Side-chain substitutions in an antibody Fv modelled against a Pseudomonas single-stranded DNA-binding protein

The surface covered by the antibody was a set of strands and their adjoining loops on a single-stranded DNA-binding protein from Pseudomonas. Aromatic and aliphatic side chains lay exposed there among lysines, acidic residues and small hydroxyl groups. All structures and effects on binding came from computational prediction, not from measurement.

Target sequence: MELKVEVEGIKKSGVSKSNTPYFILACYVVLPGVKHPQACDLFSDKALNPGTYDVPAAFSIKENRPHFELKLSEAKGSKIGQAA

Starting Fv: VH: EVQLVESGPALVKPTQTLTLTCSFSGFSFSDSGVLISWIRQPPGKALEWLALIIDDGDDAYITYSSSLKTRLTISKDTSKSQVVLTMTNMDPVDTATYYCARGEIDTDSNGFALDLWGRGTLVTVSS VL: QPVLTQPPSASGTPGQRVTISCSGSSSNFGDYSVSWYQQVPGTAPKLLIYGNNKRESGVPDRFSGSKSATSASLAISGLQSEDEADYYCAAEEGSGVLYAVFGGGTKLTVL

Here is the predicted structure of the unmutated complex.
Amino acid sequence: MELKVEVEGIKKSGVSKSNTPYFILACYVVLPGVKHPQACDLFSDKALNPGTYDVPAAFSIKENRPHFELKLSEAKGSKIGQAA
Amino acid sequence: EVQLVESGPALVKPTQTLTLTCSFSGFSFSDSGVLISWIRQPPGKALEWLALIIDDGDDAYITYSSSLKTRLTISKDTSKSQVVLTMTNMDPVDTATYYCARGEIDTDSNGFALDLWGRGTLVTVSS
Amino acid sequence: QPVLTQPPSASGTPGQRVTISCSGSSSNFGDYSVSWYQQVPGTAPKLLIYGNNKRESGVPDRFSGSKSATSASLAISGLQSEDEADYYCAAEEGSGVLYAVFGGGTKLTVL
């Protein structure tokens, strides 16, 4: 399953414990059955350019409730090539 | 010296809201890759992760345990070197030692680690 | 979120090698990072291993970690009496929505 994620930009960046970069991205997530995209900050090891991505979402059930886990490292299909 | 200290009430009545403060020193919450997390442990039972917070400038990156999400709020006061956890609708099963811990992001391993823990504060929920 | 299963207890004699297992319930356990914590009764936990197999600074090299697609292990070689403690594995998601879960813990007795 994939969710559409609109990346607006980088809110914070830094260097992790292993001296590799990290980013906190300002995003909007399009949720099934929800009329408007929902604002959500997402943690990433990549600087994703502004744009729309299809992000794999893992579905699970915990305590009889559905949960979706976004695999942002596997994000694909960006329109950002036109925004640079 | 680098340390974290939990503070809050030792006794809470059922249905009340618990407010816990983590005061830390010897490091900056704004340091690269630093996070603060809350963990609890009922007497004689396992550790349970509750929440984490990362400073991201004017705001914060925050996540919660999925099972407790509706009852938890975490916030920061960077000027006081403090992080605050609020837990609503307390119940006797919430009796536990509550820890705050410093963590560091490790993107190489796609994880993080809690490398420094406070001594914990026992919260008893009883009539 | 995965459920992490640890044996409730383990034991060994001084000088032995002891292994504590941590198995994940989820088919994507291989995607998580695993860390290990030591908790001496009455004290706060202490980080031993992070990133599956990386030893935290100041932790003796007789502690080591490993991970497969379905489980993780903490090994303690040259067992000493001060190693008697509770040991917890934790799985961390470090991308997108960050979180951690802990295993149920293993009480290690040194005989």
């Amino acid at each position: 399953m994939e969710l559409k994620v609109e990346v607006e930009g980088i809110k914070k960046s830094g260097v992790s414990k292993s001296n590799t970069p990290y980013f906190i991205l300002a995003c909007y997530v399009v949720l099934p059955g929800v009329k408007h995209p929902q604002a959500c900050d997402l943690f990433s090891d990549k600087a994703l350019n502004p744009g729309t991505y299809d992000v794999p979402a893992a579905f699970s059930i915990k305590e009889n409730r559905p949960h979706f886990e976004l695999k942002l490292s596997e994000a694909k299909g960006s329109k950002i090539g036109q925004a640079a | 010296e680098v340390q974290l200290v939990e503070s809050g009430p030792a006794l809470v009545k059922p249905t009340q809201t618990l407010t816990l403060t983590c005061s830390f020193s010897g490091f900056s919450f704004s340091d690269s890759g630093v996070l603060i997390s809350w963990i609890r442990q009922p007497p004689g039972k396992a550790l349970e992760w509750l929440a984490l917070i990362i400073d991201d400038g004017d705001d914060a990156y925050i996540t919660y345990s999925s099972s407790l999400k509706t009852r938890l709020t975490i916030s920061k006061d960077t000027s006081k070197s403090q992080v605050v956890l609020t837990m609503t609708n307390m119940d006797p099963v919430d009796t536990a030692t509550y820890y705050c811990a410093r963590g560091e992001i490790d993107t190489d391993s796609n994880g993080f680690a809690l490398d420094l823990w406070g001594r914990g504060t026992l919260v008893t929920v009883s009539s | 979120q995965p459920v992490l299963t640890q044996p409730p207890s383990a034991s060994g004699t001084p000088g032995q090698r002891v292994t504590i297992s941590c198995s994940g319930s989820s088919s994507n356990f291989g995607d998580y990072s695993v860390s290990w914590y030591q908790q001496v009764p009455g004290t706060a936990p202490k980080l031993l291993i992070y990133g599956n197999n990386k030893r935290e600074s100041g932790v003796p090299d007789r502690f080591s970690g490993s991970k497969s697609a379905t489980s993780a292990s903490l090994a303690i070689s040259g067992l000493q009496s001060e190693d008697e403690a509770d040991y917890y594995c934790a799985a961390e998601e470090g991308s997108g929505v960050l979180y951690a879960v802990f295993g149920g813990g293993t009480k290690l007795t040194v005989l």

Numbering is sequential along each chain rather than by an antibody scheme. Binder residues are marked VH or VL, and unmarked residues belong to the target.

In the starting model, CDR-H3 lay along Ser16, Lys17 and Ser18, while CDR-H2 reached Lys11, Lys12 and Asp41. The VL domain met Glu69 and Lys71, and both chains packed on Phe43. Each trial was made from, and compared with, the best design so far, called the reference.

Trial 1 changed VH Ile105 to Trp and VL Tyr99 to Arg, and the variant was predicted to bind more weakly. VH Ile105 had packed on Ser16 and Phe43 and shared a backbone hydrogen bond with Lys17, while VL Tyr99 had packed against and hydrogen-bonded to Glu69. The variant could not be placed with confidence. Crowding by the indole or loss of the tyrosine ring might have been responsible.

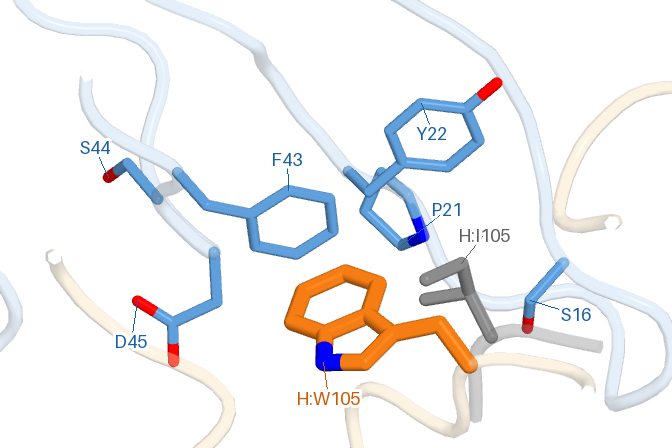
VH Ile105 to Trp near Ser16, Tyr22 and Phe43, with the old side chain gray, the new one orange and target residues blue. Here and below, any dashes link polar atoms that lie close in one sampled model; the text follows the consensus of the predictions, so the two can differ.

In trial 2, VH Ile54 to Asp, VH Asp55 to Ser and VL Leu98 to Ile together decreased predicted affinity. VH Ile54 and VL Leu98 had both rested on Phe43, and the backbone of VH Asp55 had hydrogen-bonded to Lys12. No reliable pose emerged. A carboxylate is a poor partner for a phenyl ring, although that was only one possible cause.

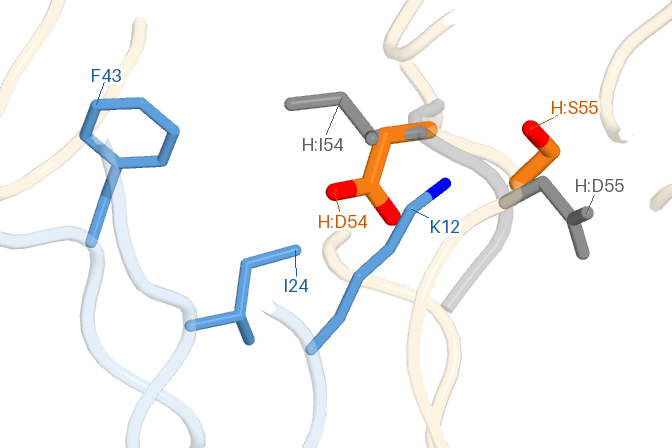
VH Ile54 to Asp and VH Asp55 to Ser, laid onto the earlier pose beside Lys12, Ile24 and Phe43.

Trial 3 converted VH Ser32, VH Gly33 and VH Thr107 each to Asp, leaving predicted affinity about the same. VH residue 32 lost its hydrogen bond to the Val15 backbone, but VH Asp33 supplied one, bonded to Tyr22, and packed on Gly14, Val15 and Tyr22. VH Asp107 gave up the threonine's contacts with Ser16, Pro21, Tyr22, Phe43 and Asp45, instead bonding to Ser18 and resting on Thr20. Gains may have offset losses, and the reference was retained.

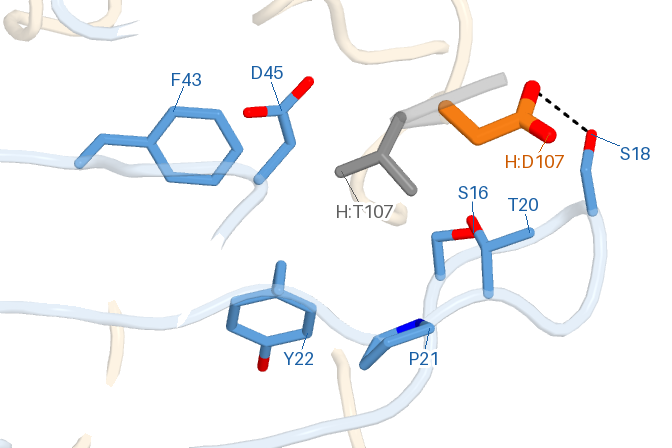
VH Thr107 to Asp among Ser16, Ser18, Thr20 and Tyr22.

Trial 4 paired VH Ser32 to Gly with VL Ser95 to His, and weaker binding was predicted. Glycine removed the hydroxyl that had bonded to the Val15 backbone. Histidine added a ring where serine had only grazed Phe43, Leu70, Leu72 and Ser73. With the variant's position uncertain, the new contacts could not be judged.

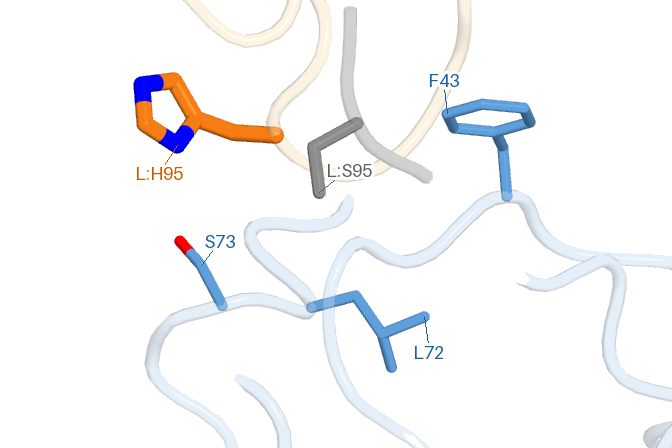
VL Ser95 to His, laid onto the earlier pose beside Phe43, Leu72 and Ser73.

Trial 5 made a single substitution, VH Asp56 to Ala, and predicted affinity increased. The aspartate had formed a salt bridge with Lys11 but also sat near the like charge of Asp41. Alanine packed on Lys11 and Lys12 without any charge of its own. Relief of repulsion apparently outweighed the lost salt bridge, and this variant became the reference.

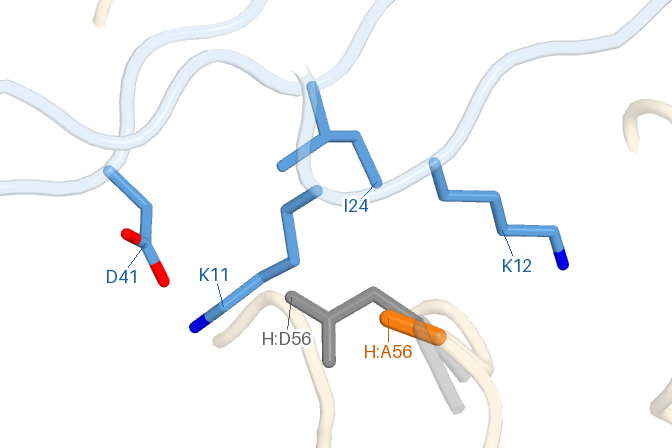
VH Asp56 to Ala beside Lys11, Lys12 and Asp41.

With VH Thr107 to Val, trial 6 was predicted to bind more weakly. Valine resembles threonine in shape but has a methyl in place of the hydroxyl. It kept the backbone hydrogen bond to Ser16, but lost the bonds to the Ser16 and Thr20 side chains and the Pro21 backbone, along with packing on Tyr22 and Phe43. New bonds from VH Asp108 to Ser18 and Thr20 evidently did not compensate. The site seemed to prefer a polar group, consistent with its tolerance of aspartate in trial 3.

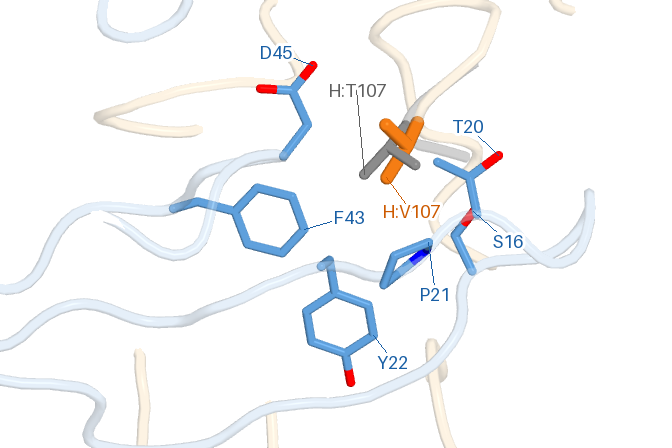
VH Thr107 to Val among Ser16, Thr20, Pro21 and Asp45.

Trial 7 combined VH Ile105 to Leu with VL Glu93 to Tyr, and the design was predicted to bind more tightly. Leucine preserved the backbone bond to Lys17 and the packing on Phe43, and also reached Tyr22. VL Glu93 had made no lasting contact, whereas tyrosine packed on Glu69 and Leu70 and hydrogen-bonded to the Leu70 backbone. Nearby, VL Ser95 gained bonds to the backbone of Leu70 and Leu72. Either substitution could have helped, and both passed into the new reference.

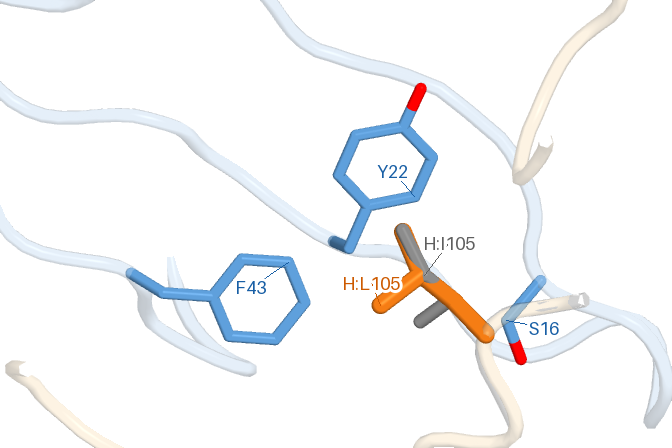
VH Ile105 to Leu beside Ser16, Tyr22 and Phe43.

In trial 8, VH Leu105 to Glu and VH Asp106 to Thr brought a large decrease in predicted affinity. The leucine had lain against Tyr22 and Phe43, and the aspartate had hydrogen-bonded to Ser18. No dependable arrangement was found for the variant. Placing a charge against aromatic rings was plausibly costly, but the threonine may also have contributed.

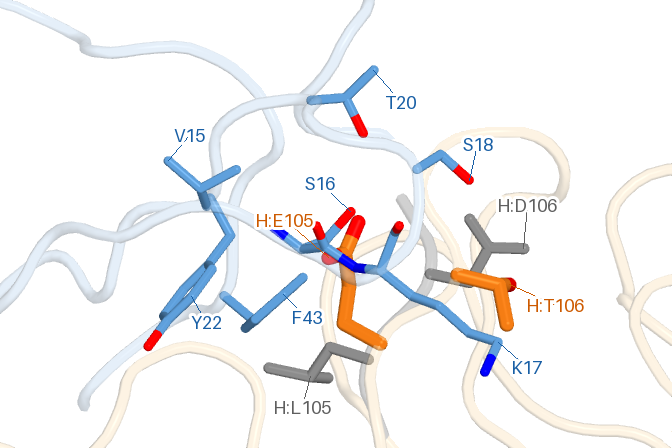
VH Leu105 to Glu and VH Asp106 to Thr, laid onto the earlier pose near Lys17, Ser18, Tyr22 and Phe43.

Trial 9 changed only VH Asp106 to Ser, and predicted affinity decreased. The shorter side chain lost the hydrogen bond to Ser18 and merely brushed Ser16 and Ser18. VH Thr107 also lost its backbone bond and packing with Ser16, although VH Asp108 picked up a bond to Ser18. The aspartate may therefore have helped to seat its neighbor as well.

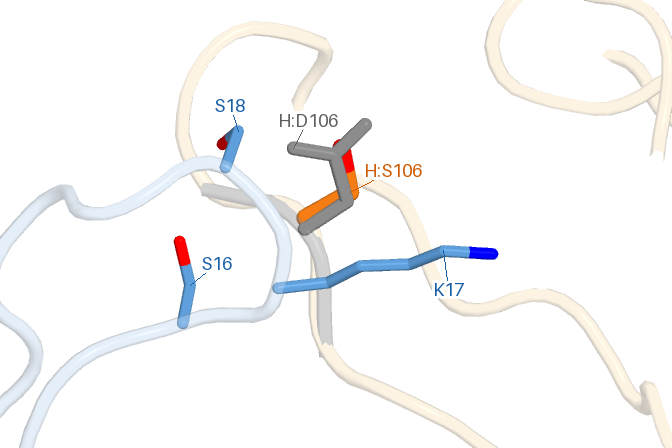
VH Asp106 to Ser beside Ser16, Lys17 and Ser18.

VH Leu105 to Met, in trial 10, gave a design predicted to bind more weakly. Methionine kept the backbone bond to Lys17 and the contact with Phe43 but no longer packed on Tyr22. Since both side chains are hydrophobic, the difference probably lay in shape, with the branched end of leucine better able to meet both rings.

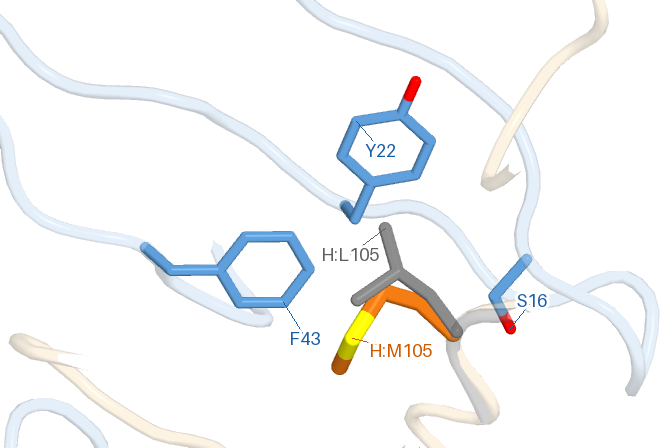
VH Leu105 to Met beside Ser16, Tyr22 and Phe43.

Trial 11 joined VH Asp106 to Asn with VL Tyr32 to Ile, and predicted affinity fell steeply. Asparagine still hydrogen-bonded to Ser18, but isoleucine replaced neither the tyrosine's hydrogen bond to Glu69 nor its packing there. VH Ile54 and VH Tyr61 also came away from Phe43, and VH Thr107 lost its backbone bond to Ser16. The missing tyrosine was the more visible defect, though neutralizing the aspartate could also have mattered.

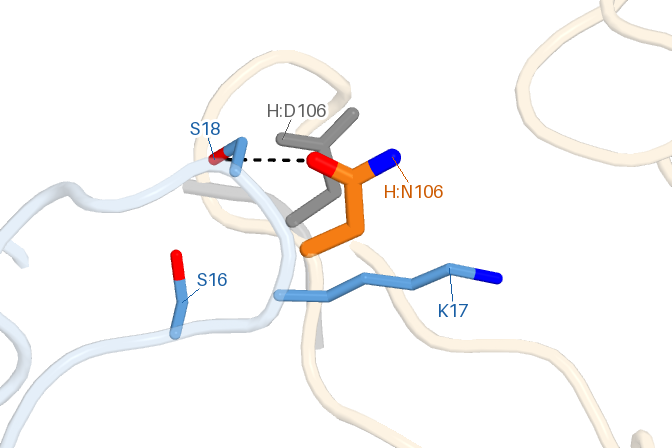
VH Asp106 to Asn beside Ser16, Lys17 and Ser18.

The variant in trial 12, with VH Ala56 to Leu and VL Leu98 to Pro, was predicted to bind far more weakly. In this reference the alanine only skimmed Lys12 and Ile24. Leucine packed on Lys12 and proline maintained contact with Phe43, so the direct contacts did not explain the result. Elsewhere in CDR-H2, VH Asp55 lost a salt bridge to Lys12, VH Ile54 left Ile24 and VH Tyr61 left Leu42. Added bulk or the backbone constraint of proline may have shifted the fit.

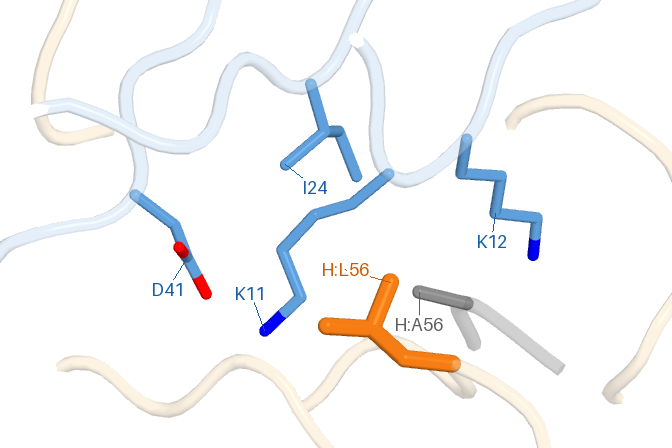
VH Ala56 to Leu among Lys11, Lys12, Ile24 and Asp41.

Trial 13 changed VL Gly96 to Val, and predicted affinity decreased sharply. The backbone hydrogen bond to Phe43 survived, and valine added packing on Leu42 and Leu70, but VH Ile54 lost Phe43 and VH Asp55 lost its salt bridge to Lys12. Glycine permits close approach and backbone angles that are unfavorable for valine. The new side chain may thus have gained local contacts at the expense of the wider interface.

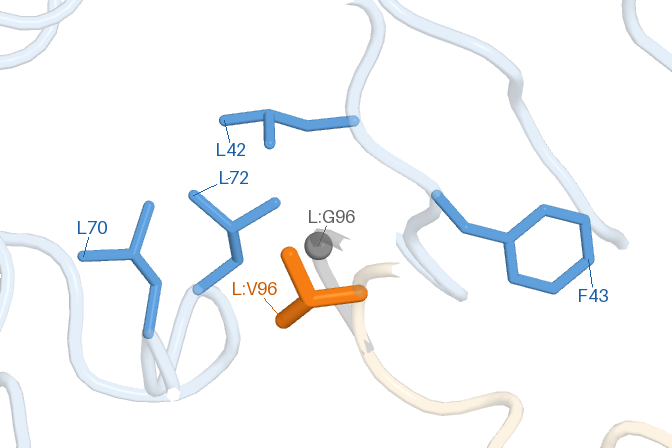
VL Gly96 to Val among Leu42, Phe43, Leu70 and Leu72.

Trial 14 introduced VH Asp106 to Leu, VL Gly96 to Phe and VL Val97 to Ile, and much weaker binding was predicted. Leucine could not reproduce the side-chain bond to Ser18, phenylalanine added bulk where the glycine backbone had met Phe43, and isoleucine replaced a residue that scarcely reached Leu42. The pose was too uncertain to interpret, but the outcome agreed with trials 9 and 13.

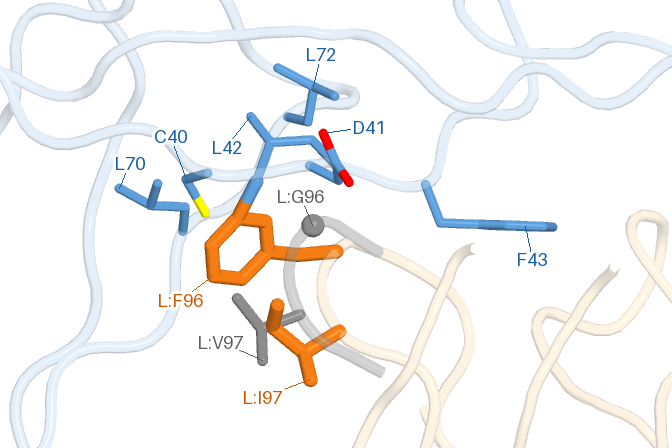
VL Gly96 to Phe and VL Val97 to Ile near Asp41, Leu42, Phe43 and Leu70.

In trial 15, VH Gly33 to Asn, VH Ala113 to Trp and VL Val97 to Arg increased predicted affinity. Asparagine packed on Ser16 and Lys17, while the glycine's backbone bond to Tyr22 passed to VH Ser32. Tryptophan reached Lys17, which alanine had not steadily touched, and an indole suits both the aliphatic stem and the charge of lysine. Arginine only grazed Leu42 and His67. Better enclosure of Lys17 was a plausible explanation, though no substitution was tested alone. All three entered the reference.

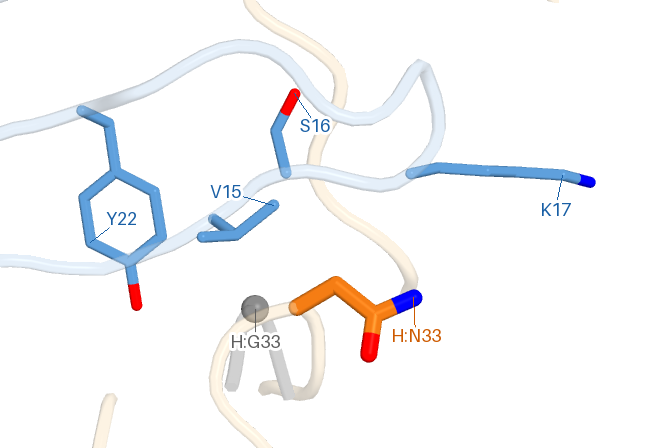
VH Gly33 to Asn beside Val15, Ser16, Lys17 and Tyr22.

Trial 16 changed VL Asn53 to Ser, and predicted affinity was essentially unchanged. Neither side chain made a persistent contact with the target, which probably explained the indifference, although VL Tyr99 lost its packing on Glu69. The reference was kept.

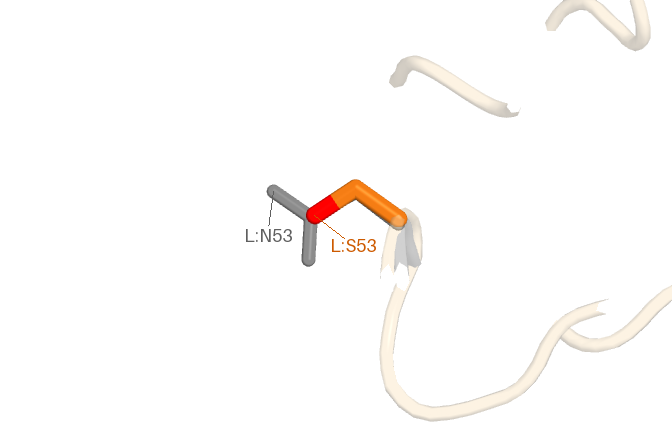
VL Asn53 to Ser, with no target residue close enough to be drawn.

The best design overall was that of trial 15, which had a confidently modelled interface and was predicted to bind far more tightly than the starting Fv. It carried VH Asn33, VH Ala56, VH Leu105, VH Trp113, VL Tyr93 and VL Arg97.

Final Fv: VH: EVQLVESGPALVKPTQTLTLTCSFSGFSFSDSNVLISWIRQPPGKALEWLALIIDAGDDAYITYSSSLKTRLTISKDTSKSQVVLTMTNMDPVDTATYYCARGELDTDSNGFWLDLWGRGTLVTVSS VL: QPVLTQPPSASGTPGQRVTISCSGSSSNFGDYSVSWYQQVPGTAPKLLIYGNNKRESGVPDRFSGSKSATSASLAISGLQSEDEADYYCAAEYGSGRLYAVFGGGTKLTVL

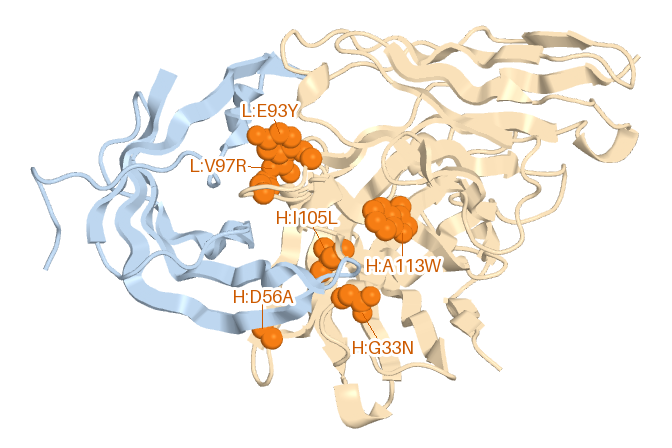
The final complex, with the target pale blue, the binder pale orange and side chains differing from the start as orange spheres.

The predictions favored a hydrophobic center, with VH Ile54, VH Tyr61 and VL Leu98 on Phe43 and VH Leu105 spanning Phe43 and Tyr22. Along the segment from Ser16 to Thr20 they favored hydrogen-bonding side chains, namely aspartate at VH 106 and a polar residue such as threonine at VH 107. In the best model, Lys17 was held by a salt bridge from VH Glu104 and packing from VH Asn33 and VH Trp113, while VL Tyr32, VL Tyr93 and VL Tyr99 engaged Glu69, although their separate contributions were not established.

The predictions also favored a small, neutral residue at VH 56 and glycine at VL 96. The features to avoid were an acid close to Asp41 at VH 56, bulk at VL 96, methionine in place of leucine at VH 105 and loss of hydrogen bonding at VH 106 or VH 107. On less direct evidence, charges against Phe43 were also disfavored.